# Editing an antibody against a bacterial nucleotidyl transferase domain

The target is a bacterial protein containing a polymerase nucleotidyl transferase domain.

Target sequence: MTRQELEKKLAAFRNELRKMGVVSLAIFGSVARNESTQQSDIDLLVDFDRDVGLFYLFEIQHRLEEIIGVPKIDLIQKGALHPALKKQILSEAVNVA

The binder is an antibody Fv with a heavy chain (HC) and a light chain (LC).

Starting design: VH: EVQLLESGGDLIQPGGSLRLSCAASGVTISDYGMSWVRQAPGKGLEWVSIISSLGIIEYADSVKGRFTISRDNSKNTLYLQMHSLRAEDTAVYYCARYTVAGAMDVWGKGTTVTVSS VL: DIVMTQSPSFLSASVGDRVTITCRASQGIYRNLAWYQQKPGKAPKLLIQAASTLQSGVPSRFSGSGSGTEFTLTISSLQPEDFATYYCQQGSSVPITFGQGTKVEIK

A model of the two together, with the target as the first chain:
Amino acid sequence: MTRQELEKKLAAFRNELRKMGVVSLAIFGSVARNESTQQSDIDLLVDFDRDVGLFYLFEIQHRLEEIIGVPKIDLIQKGALHPALKKQILSEAVNVA
Amino acid sequence: EVQLLESGGDLIQPGGSLRLSCAASGVTISDYGMSWVRQAPGKGLEWVSIISSLGIIEYADSVKGRFTISRDNSKNTLYLQMHSLRAEDTAVYYCARYTVAGAMDVWGKGTTVTVSS
Amino acid sequence: DIVMTQSPSFLSASVGDRVTITCRASQGIYRNLAWYQQKPGKAPKLLIQAASTLQSGVPSRFSGSGSGTEFTLTISSLQPEDFATYYCQQGSSVPITFGQGTKVEIK
Repeated sequence: MTRQELEKKLAAFRNELRKMGVVSLAIFGSVARNESTQQSDIDLLVDFDRDVGLFYLFEIQHRLEEIIGVPKIDLIQKGALHPALKKQILSEAVNVA
Repeated sequence: EVQLLESGGDLIQPGGSLRLSCAASGVTISDYGMSWVRQAPGKGLEWVSIISSLGIIEYADSVKGRFTISRDNSKNTLYLQMHSLRAEDTAVYYCARYTVAGAMDVWGKGTTVTVSS
Repeated sequence: DIVMTQSPSFLSASVGDRVTITCRASQGIYRNLAWYQQKPGKAPKLLIQAASTLQSGVPSRFSGSGSGTEFTLTISSLQPEDFATYYCQQGSSVPITFGQGTKVEIK
């Protein structure tokens, strides 16, 4: 899946994502750099309008897999980024919702 | 009012098996993450297992391969099947409901498991 | 595994005292920290989630603060019913972990 295809799918569900509490959703990693293969994971960075723990993150991850039509995504909260990687990830992230 | 009620705790010999139940009322447990947490006599709280609303399951390393969490949505009941019990599994076992923020806002009264020869 | 370390492990205090309990995470957990109160023979009771959000029915003398790795539970004026053991818990990653507990005893 290309970055542009992913962006279009996520944009089409903006209102639903907002209702689930998603404030921002960005792609990073190989898809954001246009280096993805069919085996590449989709890496998503999320921010919420409230404090979210691991359980709700699993629910959002599952719903995004359905919306995008892929078996697996890696969903990471912006506030949970490892400090050593935070600057790099944020610099390459592309907002999609 | 949301209530959780554990049952199935017993005195059992090492290597034995038990099945714990957590009957829920006032809530549909399939809408939430549910957990088992245990507390050995005089000790702190130890997380045992979680099942998410989507059926994602995780275990503490100390019980992995020996314990199985499950739920029966038609009975609104959470289970913990325990095998190969050891003395260190002796504890009060609580079931609990997770919040969105990853806290446990509803707890049962606990059921006591004693593993002793 | 994220290790949660509470300080102190024991605390002796009088009614009316201001009590502060700290909890330190071995790595960042953002604000995904909860505080529980447990009395002997009872299940834990959630006091605070998301570091500072007071649960319904919990007295306003309880407050929480912190983010990242350092968190504090404060009881502004200790009451007789507050003598209990307090636990912090991170909800950021598996395995879910608790602090070792802080027992608050009457002086």

The target site comprises a loop (R50 to G53), the helix after it (L54, F55, Y56, F58, E59, H62, R63), and helical G79 and A80. Numbering is sequential along each chain, not an antibody scheme. Binder residues are marked HC or LC, and unmarked residues are the target's.

Every structure and every effect on binding here is computed, not measured. Each variant is built on and compared with the current lead, initially the starting design.

## HC V100I

HC V100, in CDR-H3, packs against target V52 and Y56 and makes a backbone hydrogen bond with G53. What is the predicted effect of isoleucine here?

Positive, so this becomes the current lead. Those contacts persist, while the HC S53 backbone bonds to E59, HC Y98 meets F55 and LC Y30 reaches A80. The extra carbon probably improves the fit while keeping valine's beta branch.

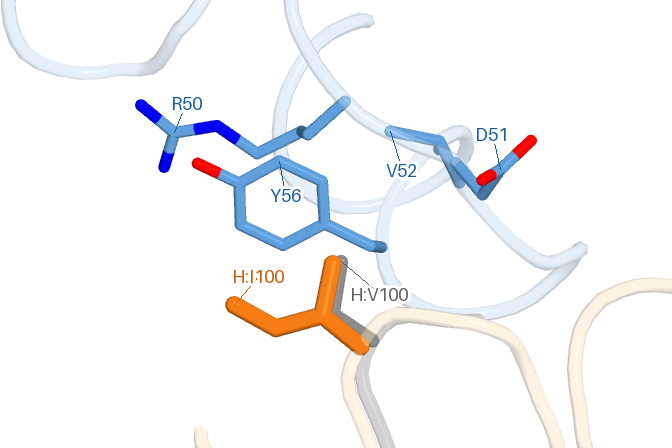
HC V100I beside target R50, D51, V52 and Y56, with the old side chain gray, the new orange and target residues blue. Only one of the repeated predictions is pictured each time, with dashes for its possible hydrogen bonds; the text counts only contacts that most of the models share.

## HC A101T

HC A101 rests against target D51. How would the binder fare with threonine instead?

Likely worse than the current lead. No reliable pose emerges, perhaps because a branched side chain crowds the target loop.

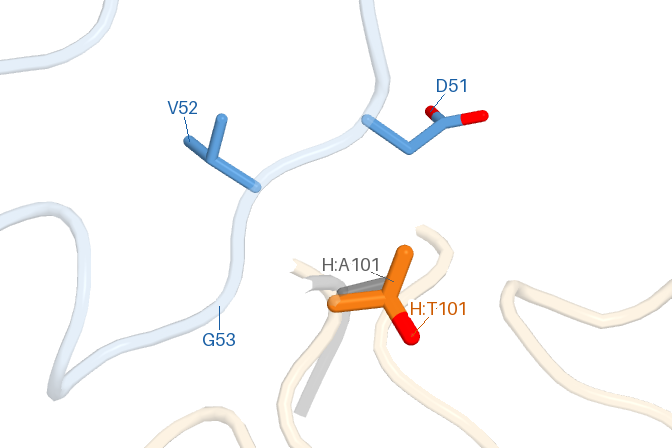
HC A101T with target D51, V52 and G53.

## HC E58L and HC I100L

HC E58 lies against target F55, and HC I100 holds V52, G53 and Y56. Does leucine at both raise, lower or preserve predicted binding?

It lowers it sharply, and the complex cannot be modelled confidently. One edit removes a charge and the other moves a branch point, but this variant cannot separate their effects.

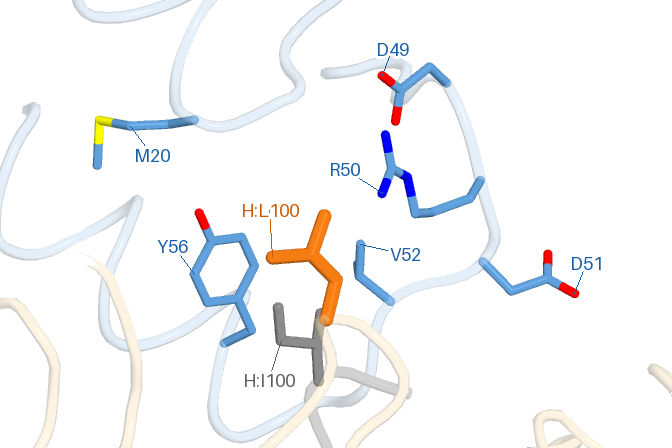
HC I100L with target M20, D49, R50, D51, V52 and Y56.

## HC S53R, HC Y98V and LC S92F

HC S53 hydrogen-bonds to target E59, HC Y98 contacts F55, and LC S92 grazes L54. What do these edits do to predicted binding?

The effect is negative, and the pose becomes uncertain. Arginine could in principle pair with E59, but added bulk at two positions or the lost aromatic ring may outweigh that.

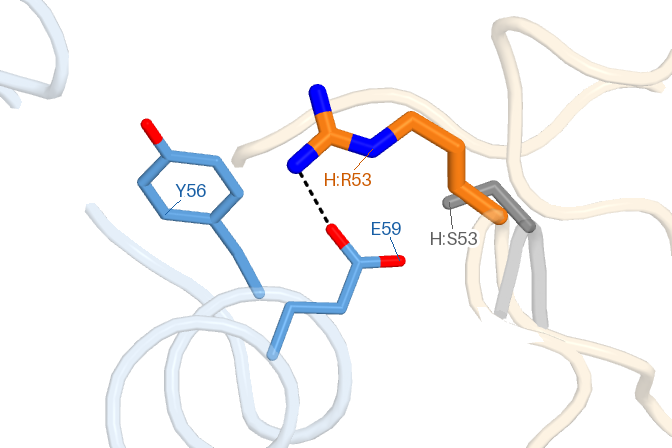
HC S53R with target Y56 and E59.

## HC S53P and HC L54M

In CDR-H2, HC S53 hydrogen-bonds to target E59 and HC L54 leans on it. How would proline and methionine compare?

Likely better, and both are carried forward. HC P53 only brushes E59, but HC M54 bonds to it through the backbone and packs on E59 and H62. LC Y30 loses A80. Proline may steady the loop while flexible methionine follows the helix, though neither is tested alone.

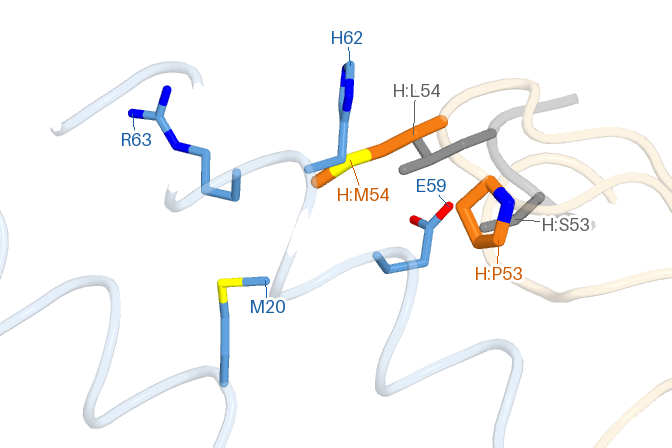
HC L54M and HC S53P with target M20, E59, H62 and R63.

## LC S93R

LC S93, in CDR-L3, makes only glancing contact with target L54. Does arginine raise, lower or preserve predicted binding?

It lowers it greatly, leaving no trustworthy pose. Serine's faint contact does not explain so large a drop.

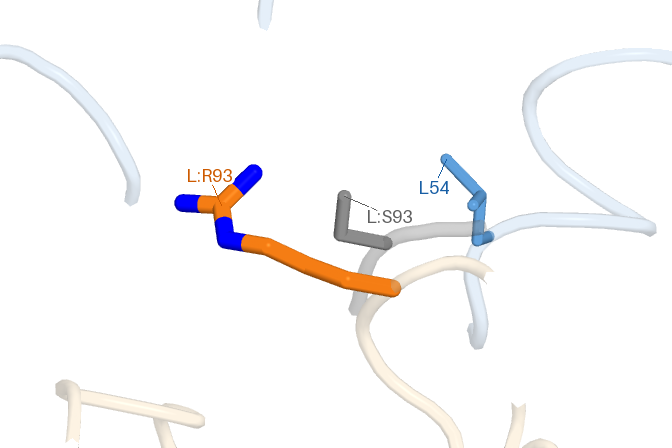
LC S93R with target L54.

## HC I56F, HC Y98F and LC I96L

HC I56 packs against target F58, while HC Y98 and LC I96 flank F55. What is the computed effect of these hydrophobic swaps?

Negative. Both phenylalanines keep their partners and HC P53 gains F55, but LC L96 merely grazes L54 and LC V94 loses F55. Weaker light-chain packing around that ring may be the cost.

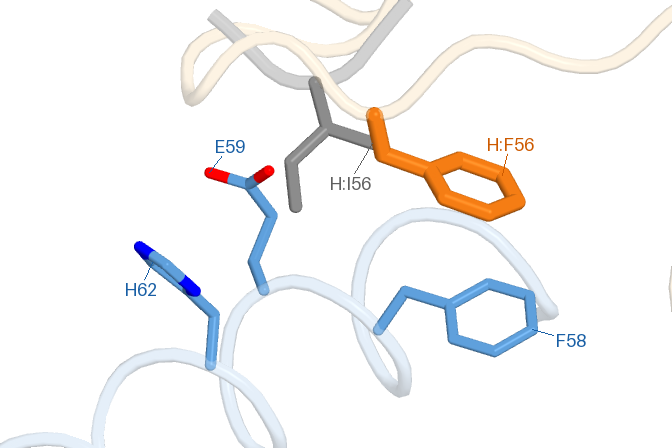
HC I56F with target F58, E59 and H62.

## HC I56L and LC N32Y

HC I56 contacts target F58, and LC N32 hydrogen-bonds to the backbone of V52. How would the binder fare with leucine and tyrosine?

Likely far worse, with no dependable pose. Tyrosine probably cannot reproduce asparagine's short reach to the backbone, although the leucine may contribute too.

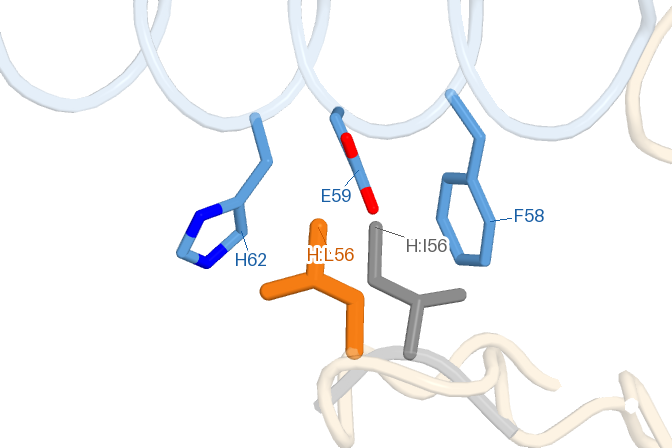
HC I56L with target F58, E59 and H62.

## HC E58G, LC Y30S and LC I96Y

HC E58 and LC I96 both touch target F55, and LC Y30 covers G79. Do these edits raise, lower or preserve predicted binding?

They lower it steeply, and the placement is uncertain. Glycine and serine remove packing surface in separate places, a plausible cause, but no edit is isolated.

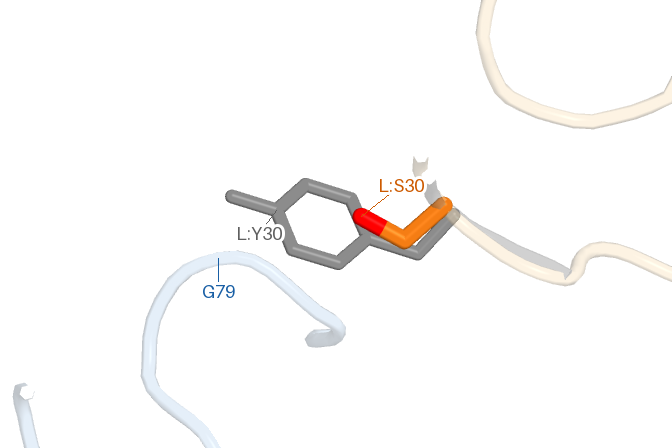
LC Y30S with target G79, the variant laid onto the earlier design's pose.

## HC I100L

HC I100 packs against target R50, V52 and Y56, with a backbone bond to G53. What is the predicted effect of leucine alone?

Strongly negative, with no convincing pose. Since valine and isoleucine both fit, beta branching seems to matter more than hydrophobicity alone. This edit could also account for the drop seen alongside HC E58L.

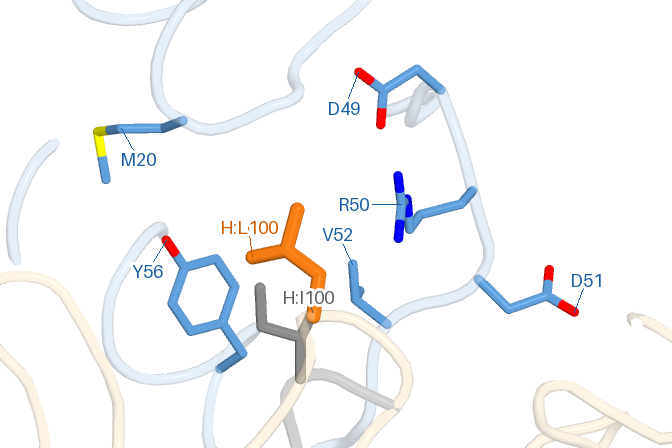
HC I100L with target M20, D49, R50, D51, V52 and Y56.

## HC S52T

HC S52 hydrogen-bonds to target E59. How would threonine compare?

Likely better, making this the current lead. HC T52 keeps the bond and also packs against E59, while LC Y30 regains A80. The added methyl probably supplies contact without disturbing the hydroxyl.

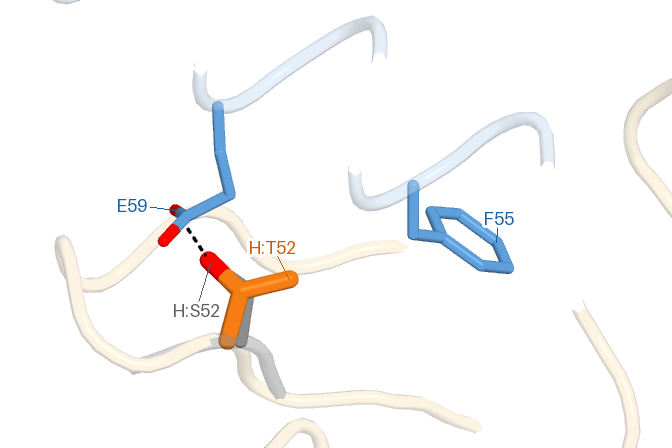
HC S52T with target F55 and E59.

## HC G55S, HC I56S and LC G91A

HC G55 skims target E59, HC I56 contacts F58, and LC G91 shares a backbone bond with L54. Do these edits raise, lower or preserve predicted binding?

They lower it. LC A91 keeps its bond, HC S55 finds no steady partner, and HC S56 trades F58 for a hydrogen bond to H62. That polar contact may be poor compensation for hydrophobic packing.

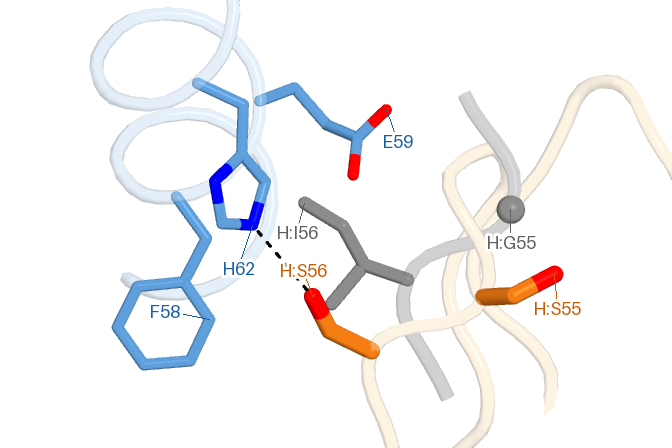
HC I56S and HC G55S with target F58, E59 and H62.

## HC Y98E, LC G91S and LC V94A

HC Y98 packs against target F55, LC G91 bonds to the L54 backbone, and LC V94 touches L54 and F55. What is the predicted effect of these edits?

Positive, and all three join the current lead. LC S91 keeps the backbone bond, HC E98 and LC A94 make only faint contact, and framework HC W47 now meets F55. Smaller neighbors may let that ring settle against the tryptophan, though no single edit can be credited.

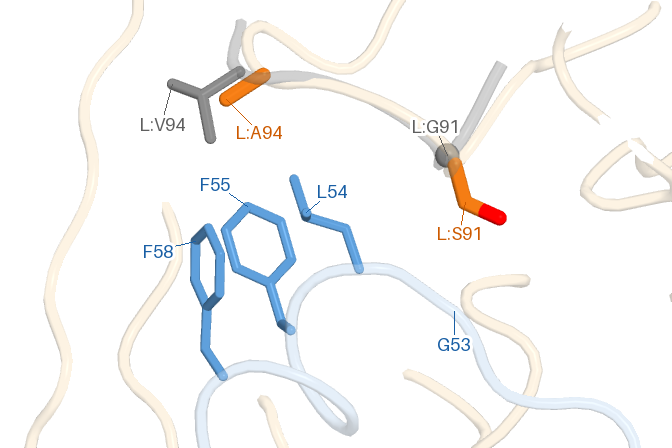
LC V94A and LC G91S with target G53, L54, F55 and F58.

## HC E98L and LC Y30G

HC E98 grazes target F55, and LC Y30 lies across G79 and A80. How would leucine and glycine fare?

Likely worse. HC L98 gets no better hold on F55, and LC G30 has no lasting contact. Losing the ring over those small target residues is the likelier cause.

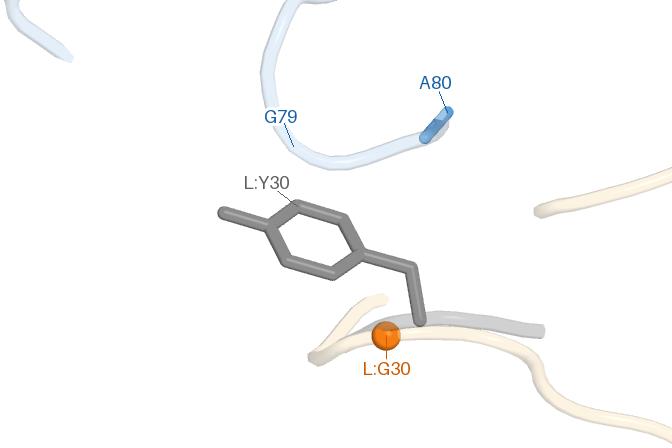
LC Y30G with target G79 and A80.

## HC E58M, LC R31Y and LC S92W

HC E58 contacts target F55, LC R31 forms a salt bridge with D51, and LC S92 brushes L54. Do these edits raise, lower or preserve predicted binding?

They lower it. HC M58 shifts to F58, LC W92 reaches A80, and LC Y31 has no stable partner. Target F55 exchanges HC W47 and LC I96 for HC T52, P53 and E98. The new packing apparently cannot offset that rearrangement and the lost salt bridge.

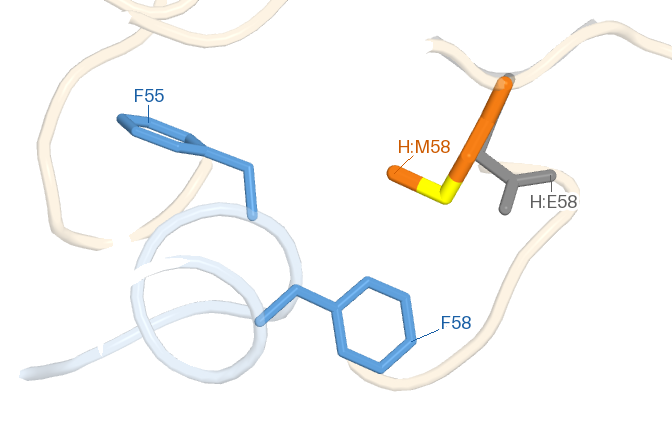
HC E58M with target F55 and F58.

## HC I50R and LC Y30E

HC I50 packs against target F55, and LC Y30 against G79 and A80. What is the computed effect of charging both positions?

Strongly negative, and no credible pose results. Both nonpolar contacts probably tolerate charge poorly, though their shares are unknown.

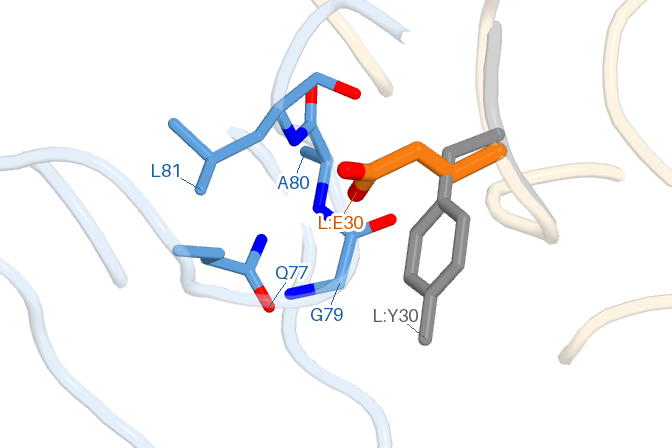
LC Y30E with target Q77, G79, A80 and L81, the variant laid onto the earlier design's pose.

## HC I56N, LC S93R and LC I96Y

HC I56 contacts target F58 and E59, LC S93 skims L54, and LC I96 touches F55. How would the binder fare with these edits?

Likely worse. HC N56 hydrogen-bonds to E59 and H62 but leaves F58, and HC M54 loses R63. Both light-chain positions keep their contacts, so LC S93R does not always disrupt the pose. Again, polar bonds may not repay lost packing.

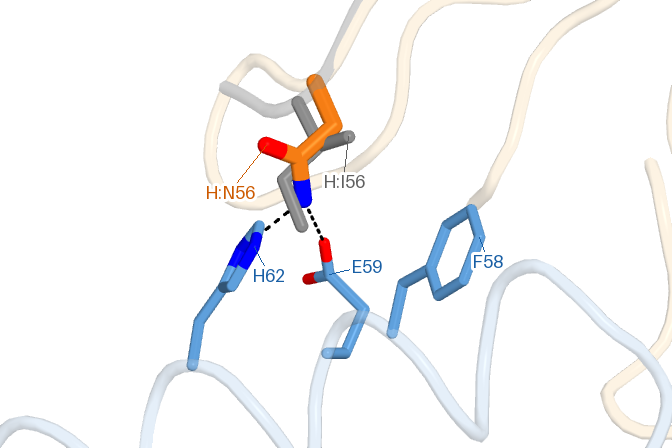
HC I56N with target F58, E59 and H62.

## HC P53Y

HC P53 now packs against target E59. Does tyrosine raise, lower or preserve predicted binding?

It lowers it sharply. HC Y53 packs on E59 and adds a backbone bond, but HC M54 loses H62 and R63. The bulky ring may shift the loop and pull methionine off the helix.

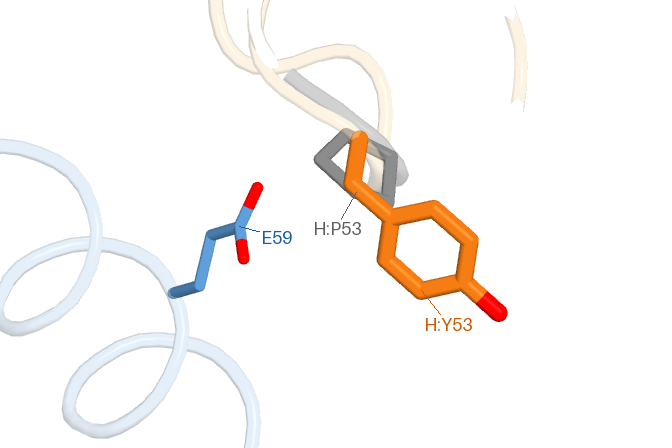
HC P53Y with target E59.

## The best design

The best design carries HC S52T, S53P, L54M, Y98E and V100I, with LC G91S and V94A. It is predicted to bind far better than the start, with a confidently modelled interface.

Final design: VH: EVQLLESGGDLIQPGGSLRLSCAASGVTISDYGMSWVRQAPGKGLEWVSIITPMGIIEYADSVKGRFTISRDNSKNTLYLQMHSLRAEDTAVYYCARETIAGAMDVWGKGTTVTVSS VL: DIVMTQSPSFLSASVGDRVTITCRASQGIYRNLAWYQQKPGKAPKLLIQAASTLQSGVPSRFSGSGSGTEFTLTISSLQPEDFATYYCQQSSSAPITFGQGTKVEIK

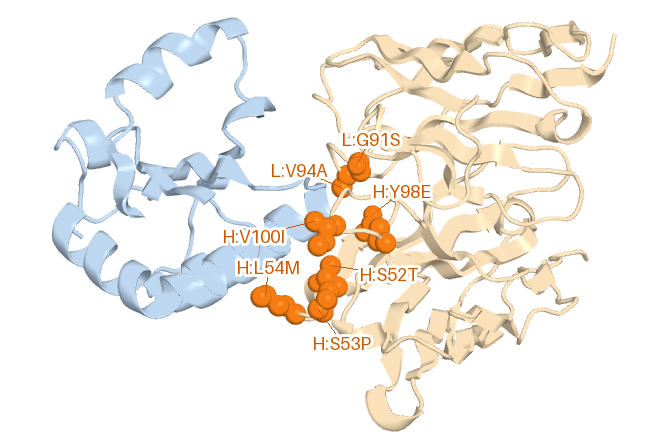
The final complex, with the target pale blue, the binder pale orange and side chains that differ from the start as orange spheres.

## What does this target want from a binder?

At the target loop, the predictions favor beta-branched isoleucine at HC 100 and small alanine at HC 101. They also favor keeping LC R31 paired with D51, LC N32 bonded to the V52 backbone, and a small LC 91 residue bonded to the L54 backbone.

Along the helix, they favor HC W47, HC I50, HC E58 and LC I96 around F55, and HC I56 against F58. Threonine, proline and methionine at HC 52 to 54 suit E59, with methionine extending to H62 and R63. The ring of LC Y30 covers G79 and A80.

The clearest edits to avoid are HC I100L, HC A101T, HC P53Y and LC S93R, each unfavorable alone. Combined edits suggest, less firmly, avoiding polar residues at HC 56, charge at HC 50, and loss of the LC 30 ring.